The target was an HNH nuclease domain-containing protein from Actinomycetes. Its site was a surface of helices and adjoining loops that mixed nonpolar and charged side chains.

Target sequence: MDVSHKQIVDYWAAVEDESGLAVDWAEAHERCWRCGYRSRLERCHIIPDSLGGRASPDNLVLLCGRCHREAPNHAEPEYMWRWLRATCVPLYDTYWTIRGTAEFEVMFGRKPLECLLAAGIAVDELTDGFRAVLKDEFARAVIHFGEGRLNPSTIACIMAEAERKLAHHHGVTLPDEPVTRANQWMFGARS

Starting minibinder sequence: MRRRLRREARRAYRAAVARARRLDGEDRLAALVFINVQLSRFGESPDATPRELREAIEVFRRLAR

Computed backbone of the complex, before any changes:
């Protein structure tokens, strides 16, 4: 018989402190332990099956599909717990939008809307305008991917397209130069 | 003063997120993205000035209504 989500949650709630996790134990049977999103949860081995890990509650955690694909695949069980606690999710339903904003900064070398604000466009004007364009861009993307498959780079592209359209409306020119940080980012700053 | 403003900004951010979570579909996605864009620009920067923090608080409170 397969181990139930309840059995897995009950085991870990008895032996692990929920502090620093993305979920409290009361919701851990319905929410991903890494990102905190309510989702269809998959049983994830702490020690992989191929390395002798058993499908027992003491070797299972619950993850959504997005997070399961990123989970540590290693024989040392403490790496799973380090990874789960490193996410630092501030509130439910915020993790992937935070990841998307961070990915935008990687891809474009600036914060979203930075150029529009520097051009003197008031935050009040941007609030309604950017949300409206974002809604339209998400509607196009959600038709093809579903929310559970929106990865951080796709969210960043949606933000960039919304920013571009809003900049066009306001007559603001956005930077067109590609980001060329590969050598510095990979090897650090050398002086 | 800056510590008090940061606590106030975090409270306002939480309220904005709570409001956004009651939305559905693309409205919810767009609201949450915008809130976290504002967080990255104003609310959790270690270098945020008092002016930037007050602006963030105002934005988050508007979004929480």
């Amino acid at each position: 018989m397969d181990v139930s989500h309840k059995q897995i949650v009950d085991y870990w709630a008895a032996v692990e402190d929920e502090s620093g996790l993305a979920v409290d134990w009361a919701e851990a049977h319905e929410r991903c332990w890494r990102c905190g999103y309510r989702s269809r949860l998959e049983r994830c081995h702490i020690i992989p099956d191929s390395l002798g890990g058993r499908a027992s509650p003491d070797n299972l955690v619950l993850l959504c599909g997005r997070c399961h694909r990123e989970a540590p695949n290693h024989a040392e069980p403490e790496y799973m717990w380090r990874w789960l606690r490193a996410t630092c999710v501030p509130l439910y339903d915020t993790y992937w939008t935070i990841r998307g904003t961070a990915e935008f900064e990687v891809m474009f070398g600036r914060k979203p809307l930075e150029c529009l604000l520097a051009a003197g466009i008031a935050v009040d004007e941007l609030t309604d305008g950017f949300r409206a364009v974002l809604k339209d861009e998400f509607a196009r993307a959600v038709i093809h991917f579903g929310e559970g498959r929106l990865n951080p780079s796709t969210i960043a592209c949606i933000m960039a397209e919304a920013e571009r359209k809003l900049a066009h409306h306001h007559g603001v020119t956005l930077p067109d130069e590609p980001v060329t940080r590969a050598n510095q980012w990979m090897f650090g700053a050398r002086s | 003063m800056r510590r008090r403003l940061r606590r106030e900004a975090r409270r306002a951010y939480r309220a904005a997120v709570a409001r956004a979570r009651r939305l559905d579909g693309e409205d919810r996605l767009a609201a949450l993205v915008f809130i976290n864009v504002q967080l990255s620009r104003f609310g959790e920067s270690p270098d945020a000035t008092p002016r930037e923090l007050r602006e963030a608080i105002e934005v988050f409170r508007r979004l929480a209504r």

The 65-residue binder had three helices and met the target mainly through the second. Below, residues numbered 90 or higher are the target's, and all others are the binder's. None of these binders was made or assayed; both structures and binding effects are predictions.

## Round 1: Q38F

Gln38, in helix 2, only grazed the target's Leu113. Its replacement by phenylalanine was predicted to boost binding, making Q38F the current lead. The ring merely brushed Val123, so the contacts explained little, though a nonpolar side chain may have suited these nonpolar neighbors better.

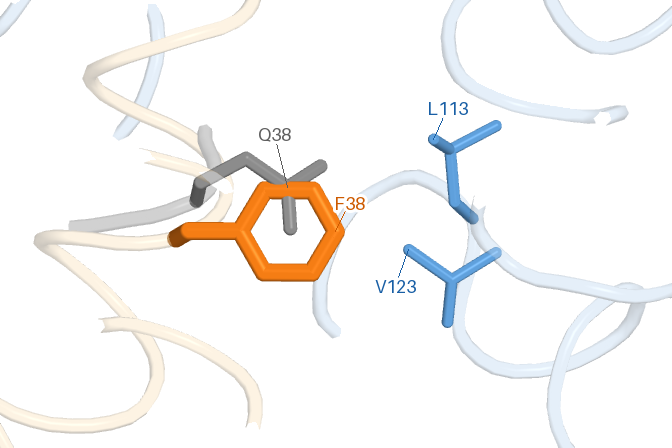
Q38F near Leu113 and Val123, with the old side chain gray, the new one orange and target residues blue. Here and below, any dashes link polar atoms that lie close in one sampled model; the text follows the consensus of the predictions, so the two can differ.

## Round 2: V17H/L23D/D27E

Val17 in helix 1 rested on Leu91 and Thr94, loop residue Leu23 skimmed Arg131, and Asp27 in helix 2 formed a salt bridge with Lys135. Together the substitutions were computed to be unfavorable. His17 and Asp23 kept the same neighbors, and Glu27 bridged to both Arg131 and Lys135. A polar ring against Leu91 may have outweighed the extra charge pair, but no substitution was tested alone.

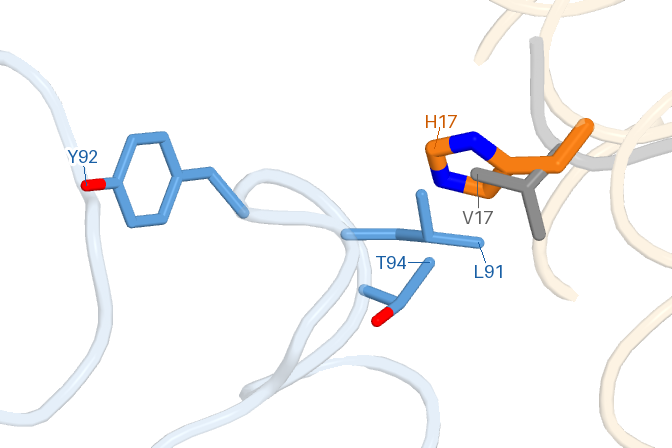
V17H beside the target's Leu91, Tyr92 and Thr94.

## Round 3: A31N/F34T/R41I

Along helix 2, Ala31 scarcely reached Arg131, Phe34 pressed against Leu113, Leu126, Thr127, Phe130 and Arg131, and Arg41 lay on Leu117. This set was predicted to boost binding greatly and was carried forward. Asn31 settled against Arg131, Thr34 touched only Phe130, and Ile41 met Lys111 and Leu117. Meanwhile Val37 gained Leu113 and Phe130, and Phe38 gained Leu113. Removing the bulky ring at 34 plausibly let the helix seat more closely.

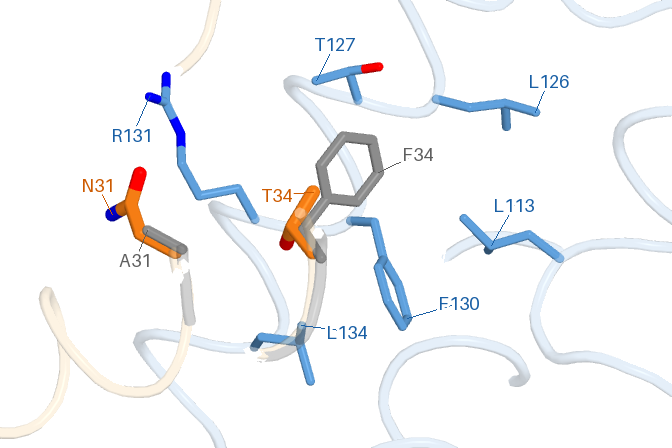
F34T and A31N among the target's Leu113, Leu126, Thr127, Phe130 and Arg131.

## Round 4: E26H

Glu26, near the start of helix 2, leaned on Phe138 and Ala139. Histidine left predicted binding about the same and was not kept. It added a contact with Lys135, and the result suggested that a negative charge was dispensable here.

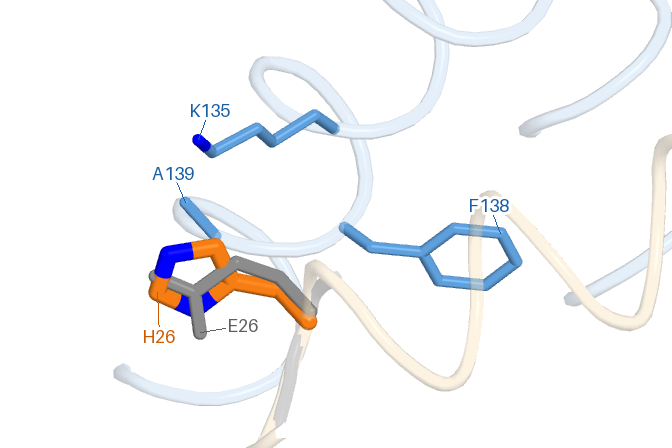
E26H with the target's Lys135, Phe138 and Ala139.

## Round 5: L32R

In the current lead, Leu32 of helix 2 sat against Thr97. Arginine there was predicted to diminish binding. It touched Leu91 and Asp93 instead, without a salt bridge to the aspartate, so its charge may have entered the interface uncompensated.

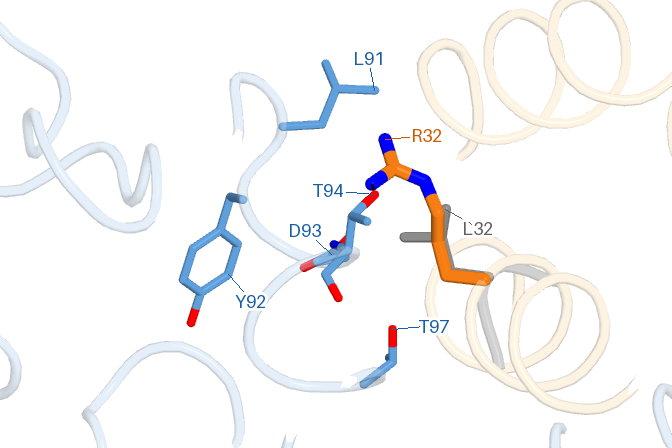
L32R near the target's Leu91, Asp93 and Thr97.

## Round 6: T34I

Thr34 contacted Phe130 alone. Exchanging it for isoleucine was computed to be strongly unfavorable. Ile34 also reached Thr127 and Arg131, but Val37 lost Phe130, Phe42 lost Leu117, and Phe38 traded Leu126 for Val123. The larger side chain probably propped the helix away from its nonpolar partners.

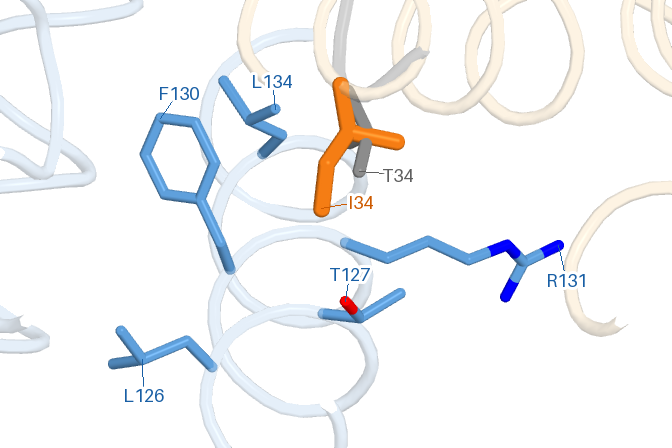
T34I facing the target's Thr127, Phe130 and Arg131.

## Round 7: R21M/T34D/S40K

Arg21 in helix 1 lay against Tyr92 and paired with Asp93. In helix 2, Thr34 touched Phe130, and Ser40 hydrogen-bonded to Glu105 and Lys111. The combination was predicted to diminish binding. Lys40 formed a salt bridge with Glu105, but Met21 gave up the one with Asp93, and Asp34 left Phe130 for Thr127 and Arg131. These losses, with that of the serine's side-chain hydrogen bonds, likely exceeded the gain.

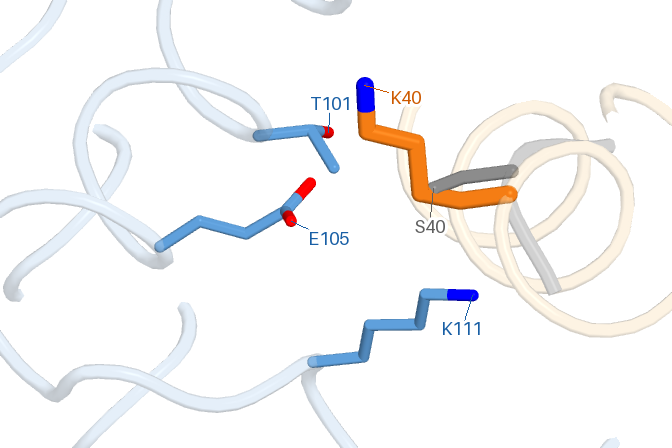
S40K beside the target's Thr101, Glu105 and Lys111.

## Round 8: I41R

Ile41, which lay against Lys111 and Leu117, was returned to its original arginine. The reversal was computed to be unfavorable. Arg41 kept only Leu117, Phe38 lost Leu126 and Thr127, and Ser40 lost its bond to Glu105. Isoleucine thus helped in its own right, perhaps because it suited the leucine and placed no positive charge near the lysine.

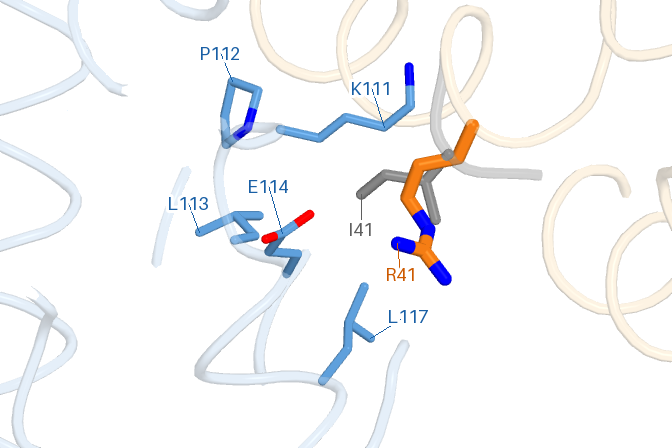
I41R near the target's Lys111, Leu113 and Leu117.

## Round 9: E26D/N31Y/L63Q

Glu26 touched Phe138 and Ala139, Asn31 touched Arg131, and Leu63 in helix 3 rested on Thr127 and Arg131. Changing all three was predicted to diminish binding. Each kept its partners, with Gln63 now hydrogen-bonding to Arg131. The cost may have arisen in helix 1, where Arg14 lost Leu91 and Arg21 lost its salt bridge with Asp93.

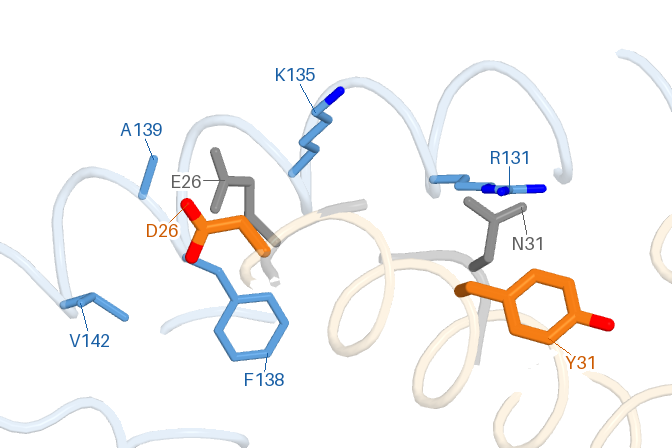
E26D and N31Y with the target's Arg131, Lys135, Phe138 and Ala139.

## Round 10: L29Y

Leu29 in helix 2 nestled against Phe138 and Glu147. Tyrosine was computed to be roughly neutral, and leucine stayed. The ring added Leu150, and Asn31 gained a hydrogen bond to Arg131. There was apparently room for a larger residue but little reward for filling it.

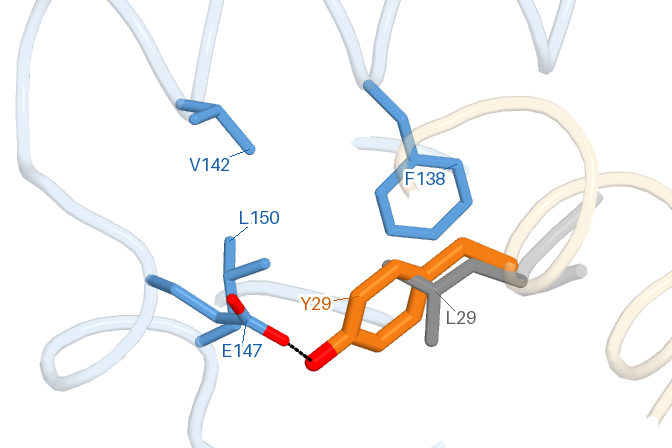
L29Y among the target's Phe138, Val142, Glu147 and Leu150.

## Round 11: F38S

By now Phe38 lay against Leu113, Leu126 and Thr127. Shrinking it to serine was predicted to diminish binding. Ser38 made no lasting contact with the target, which suggested that the ring was valuable for covering this largely nonpolar patch.

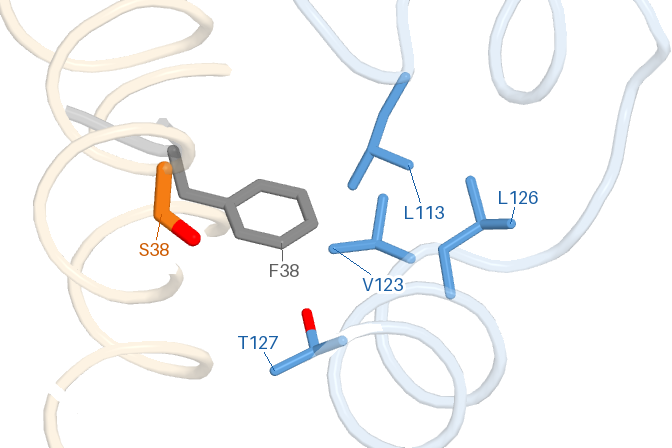
F38S opposite the target's Leu113, Val123, Leu126 and Thr127.

## Round 12: E26S/N36Q/E58R

In helix 2, Glu26 leaned on Phe138 and Ala139, while Asn36 hydrogen-bonded to Thr97 and touched Ile98. Glu58 in helix 3 sat close to Asp124, another acid. The set was computed to be favorable and became the current lead. Ser26 added a hydrogen bond to the backbone of Lys135, Gln36 exchanged its hydrogen bond for packing along Thr97, Ile98 and Thr101, and Arg58 formed a salt bridge with Asp124. Turning repulsion into attraction was a plausible contributor, although the three effects were not separated.

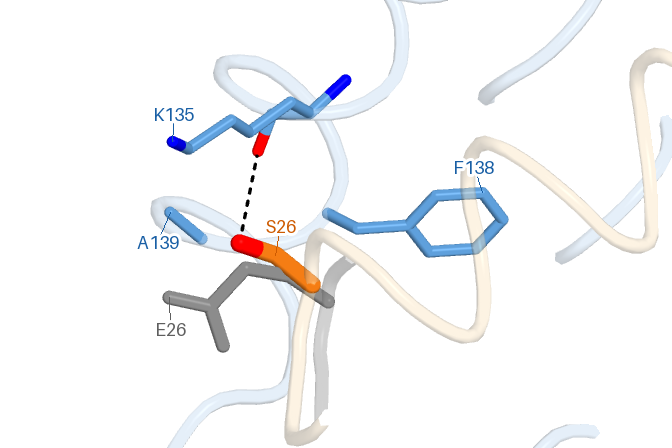
E26S next to the target's Lys135, Phe138 and Ala139.

## Round 13: A30L/F38P/E55Q

Ala30 in helix 2 was tucked against Arg131, Leu134 and Lys135. Phe38 covered Leu113, Leu126 and Thr127, and Glu55 in helix 3 grazed Val123. These substitutions were predicted to diminish binding sharply. Gln55 moved onto Val123 and Leu30 kept alanine's neighbors, but Pro38 only brushed Thr127, and Ser26 lost its bond to Lys135. Proline probably strained the helix as well as removing the ring, and leucine may have crowded a tight spot.

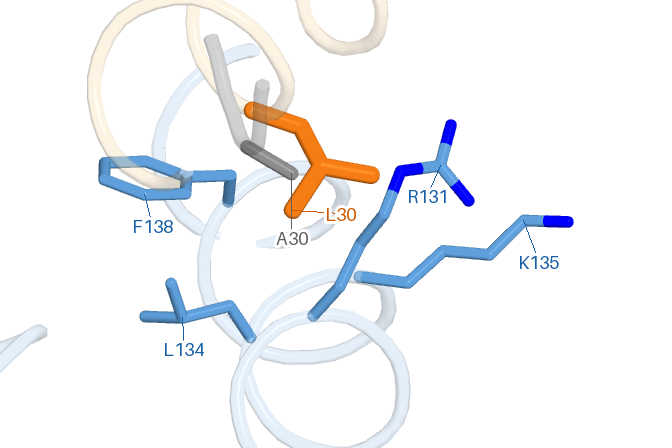
A30L against the target's Arg131, Leu134, Lys135 and Phe138.

## Round 14: R14F/N31Q/L32T

Arg14 in helix 1 rested on Leu91, Asn31 touched Arg131, and Leu32 now only skimmed Asp93 and Thr97. The variant was computed to be unfavorable. Gln31 hydrogen-bonded to Arg131 and Thr32 met Asp93 and Thr97, but Phe14 just grazed Pro90. Tyr13, Val17 and Arg21 each lost a contact, suggesting that helix 1 had loosened.

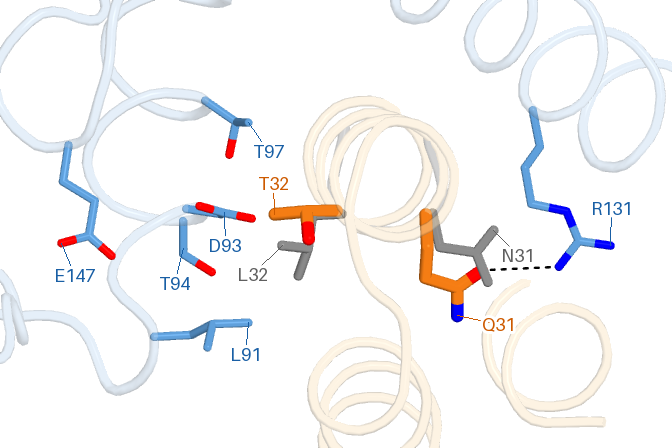
L32T and N31Q near the target's Asp93, Thr97 and Arg131.

## Round 15: L29M

Leu29 still lay against Phe138 and Glu147. With methionine, predicted binding was essentially unchanged, so the current lead stood. Met29 additionally reached Val142 and Leu150, but as with tyrosine, the extra reach seemed to offer little.

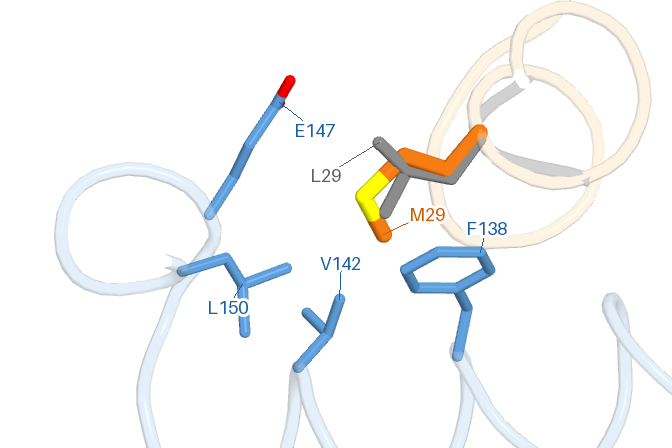
L29M with the target's Phe138, Val142, Glu147 and Leu150.

## Round 16: L32I/T34V/E55R

Leu32 lightly touched Asp93 and Thr97, Thr34 sat on Phe130, and Glu55 scarcely met Val123. The three substitutions were predicted to diminish binding. Ile32 settled on Thr97, Val34 spread to Thr127 and Arg131, and Arg55 stayed peripheral, while Val17, Arg21 and Ala30 each lost a contact. Valine is close to threonine in size, so the hydroxyl at 34 may have mattered too, though the other substitutions could have been responsible.

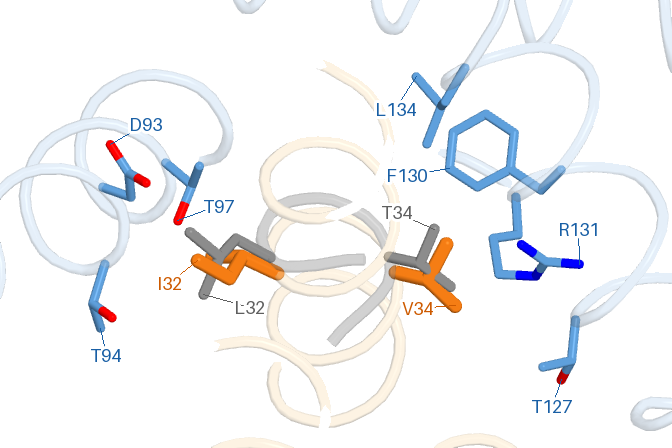
T34V and L32I near the target's Thr97, Thr127, Phe130 and Arg131.

## Round 17: V17F/L32N/V33K

Val17 rested on Leu91 and Thr94, and Leu32 grazed Asp93 and Thr97. Val33, midway along helix 2, was surrounded by Thr97, Leu134, Phe138 and Met159. This set was computed to be highly unfavorable. No reliable binding arrangement emerged, so the new contacts were unknown. Forcing a charged lysine into a mostly hydrophobic pocket was a likely, though unproven, cause.

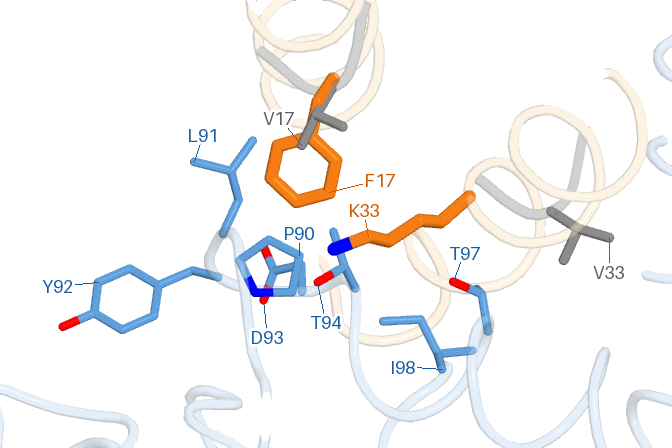
V33K and V17F laid onto the earlier design's pose, near the target's Leu91, Thr94 and Thr97.

## What the target wants from a binder

The best design came from round 12 and carried E26S/A31N/F34T/N36Q/Q38F/R41I/E58R. Together these were predicted to boost binding greatly over the start.

Final sequence: MRRRLRREARRAYRAAVARARRLDGSDRLANLVTIQVFLSIFGESPDATPRELREAIRVFRRLAR

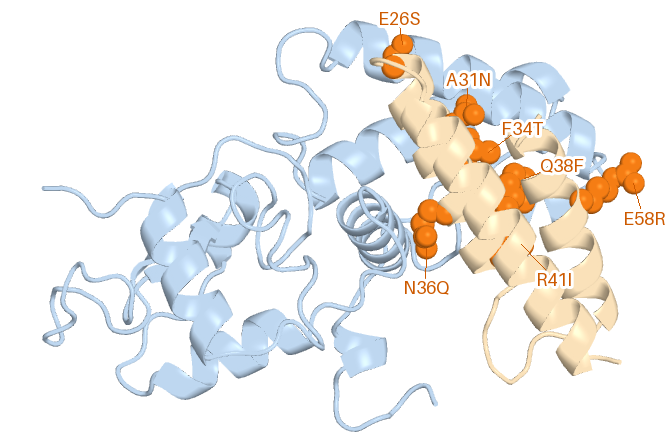
The final complex, with the target pale blue, the binder pale orange and side chains that differ from the start as orange spheres.

The predictions favored an interface carried by a nonpolar stripe on helix 2: Val33 against Leu134, Phe138 and Met159, Val37 against Leu113 and Phe130, Phe38 against Leu113 and Leu126, and Ile41 against Leu117. Position 34 did best with small, uncharged threonine, and position 30 probably also needed to stay small. Position 29 accepted leucine, methionine or tyrosine about equally.

Around that stripe, the favored design matched the target's polar groups. Arg21 paired with Asp93, Asp27 with Lys135, Arg28 with Glu147, Arg58 with Asp124, and Arg62 with Asp124 and Asp128, while Ser26 and Ser40 supplied hydrogen bonds.

Single substitutions argued against isoleucine at 34, serine at 38, and arginine at 32 or 41. Combined ones cautioned, less conclusively, against charge at 33 or 34, proline in helix 2, and loosening helix 1 from Leu91 and Asp93. Extra contacts at one position often brought no predicted gain, especially when neighboring residues lost theirs.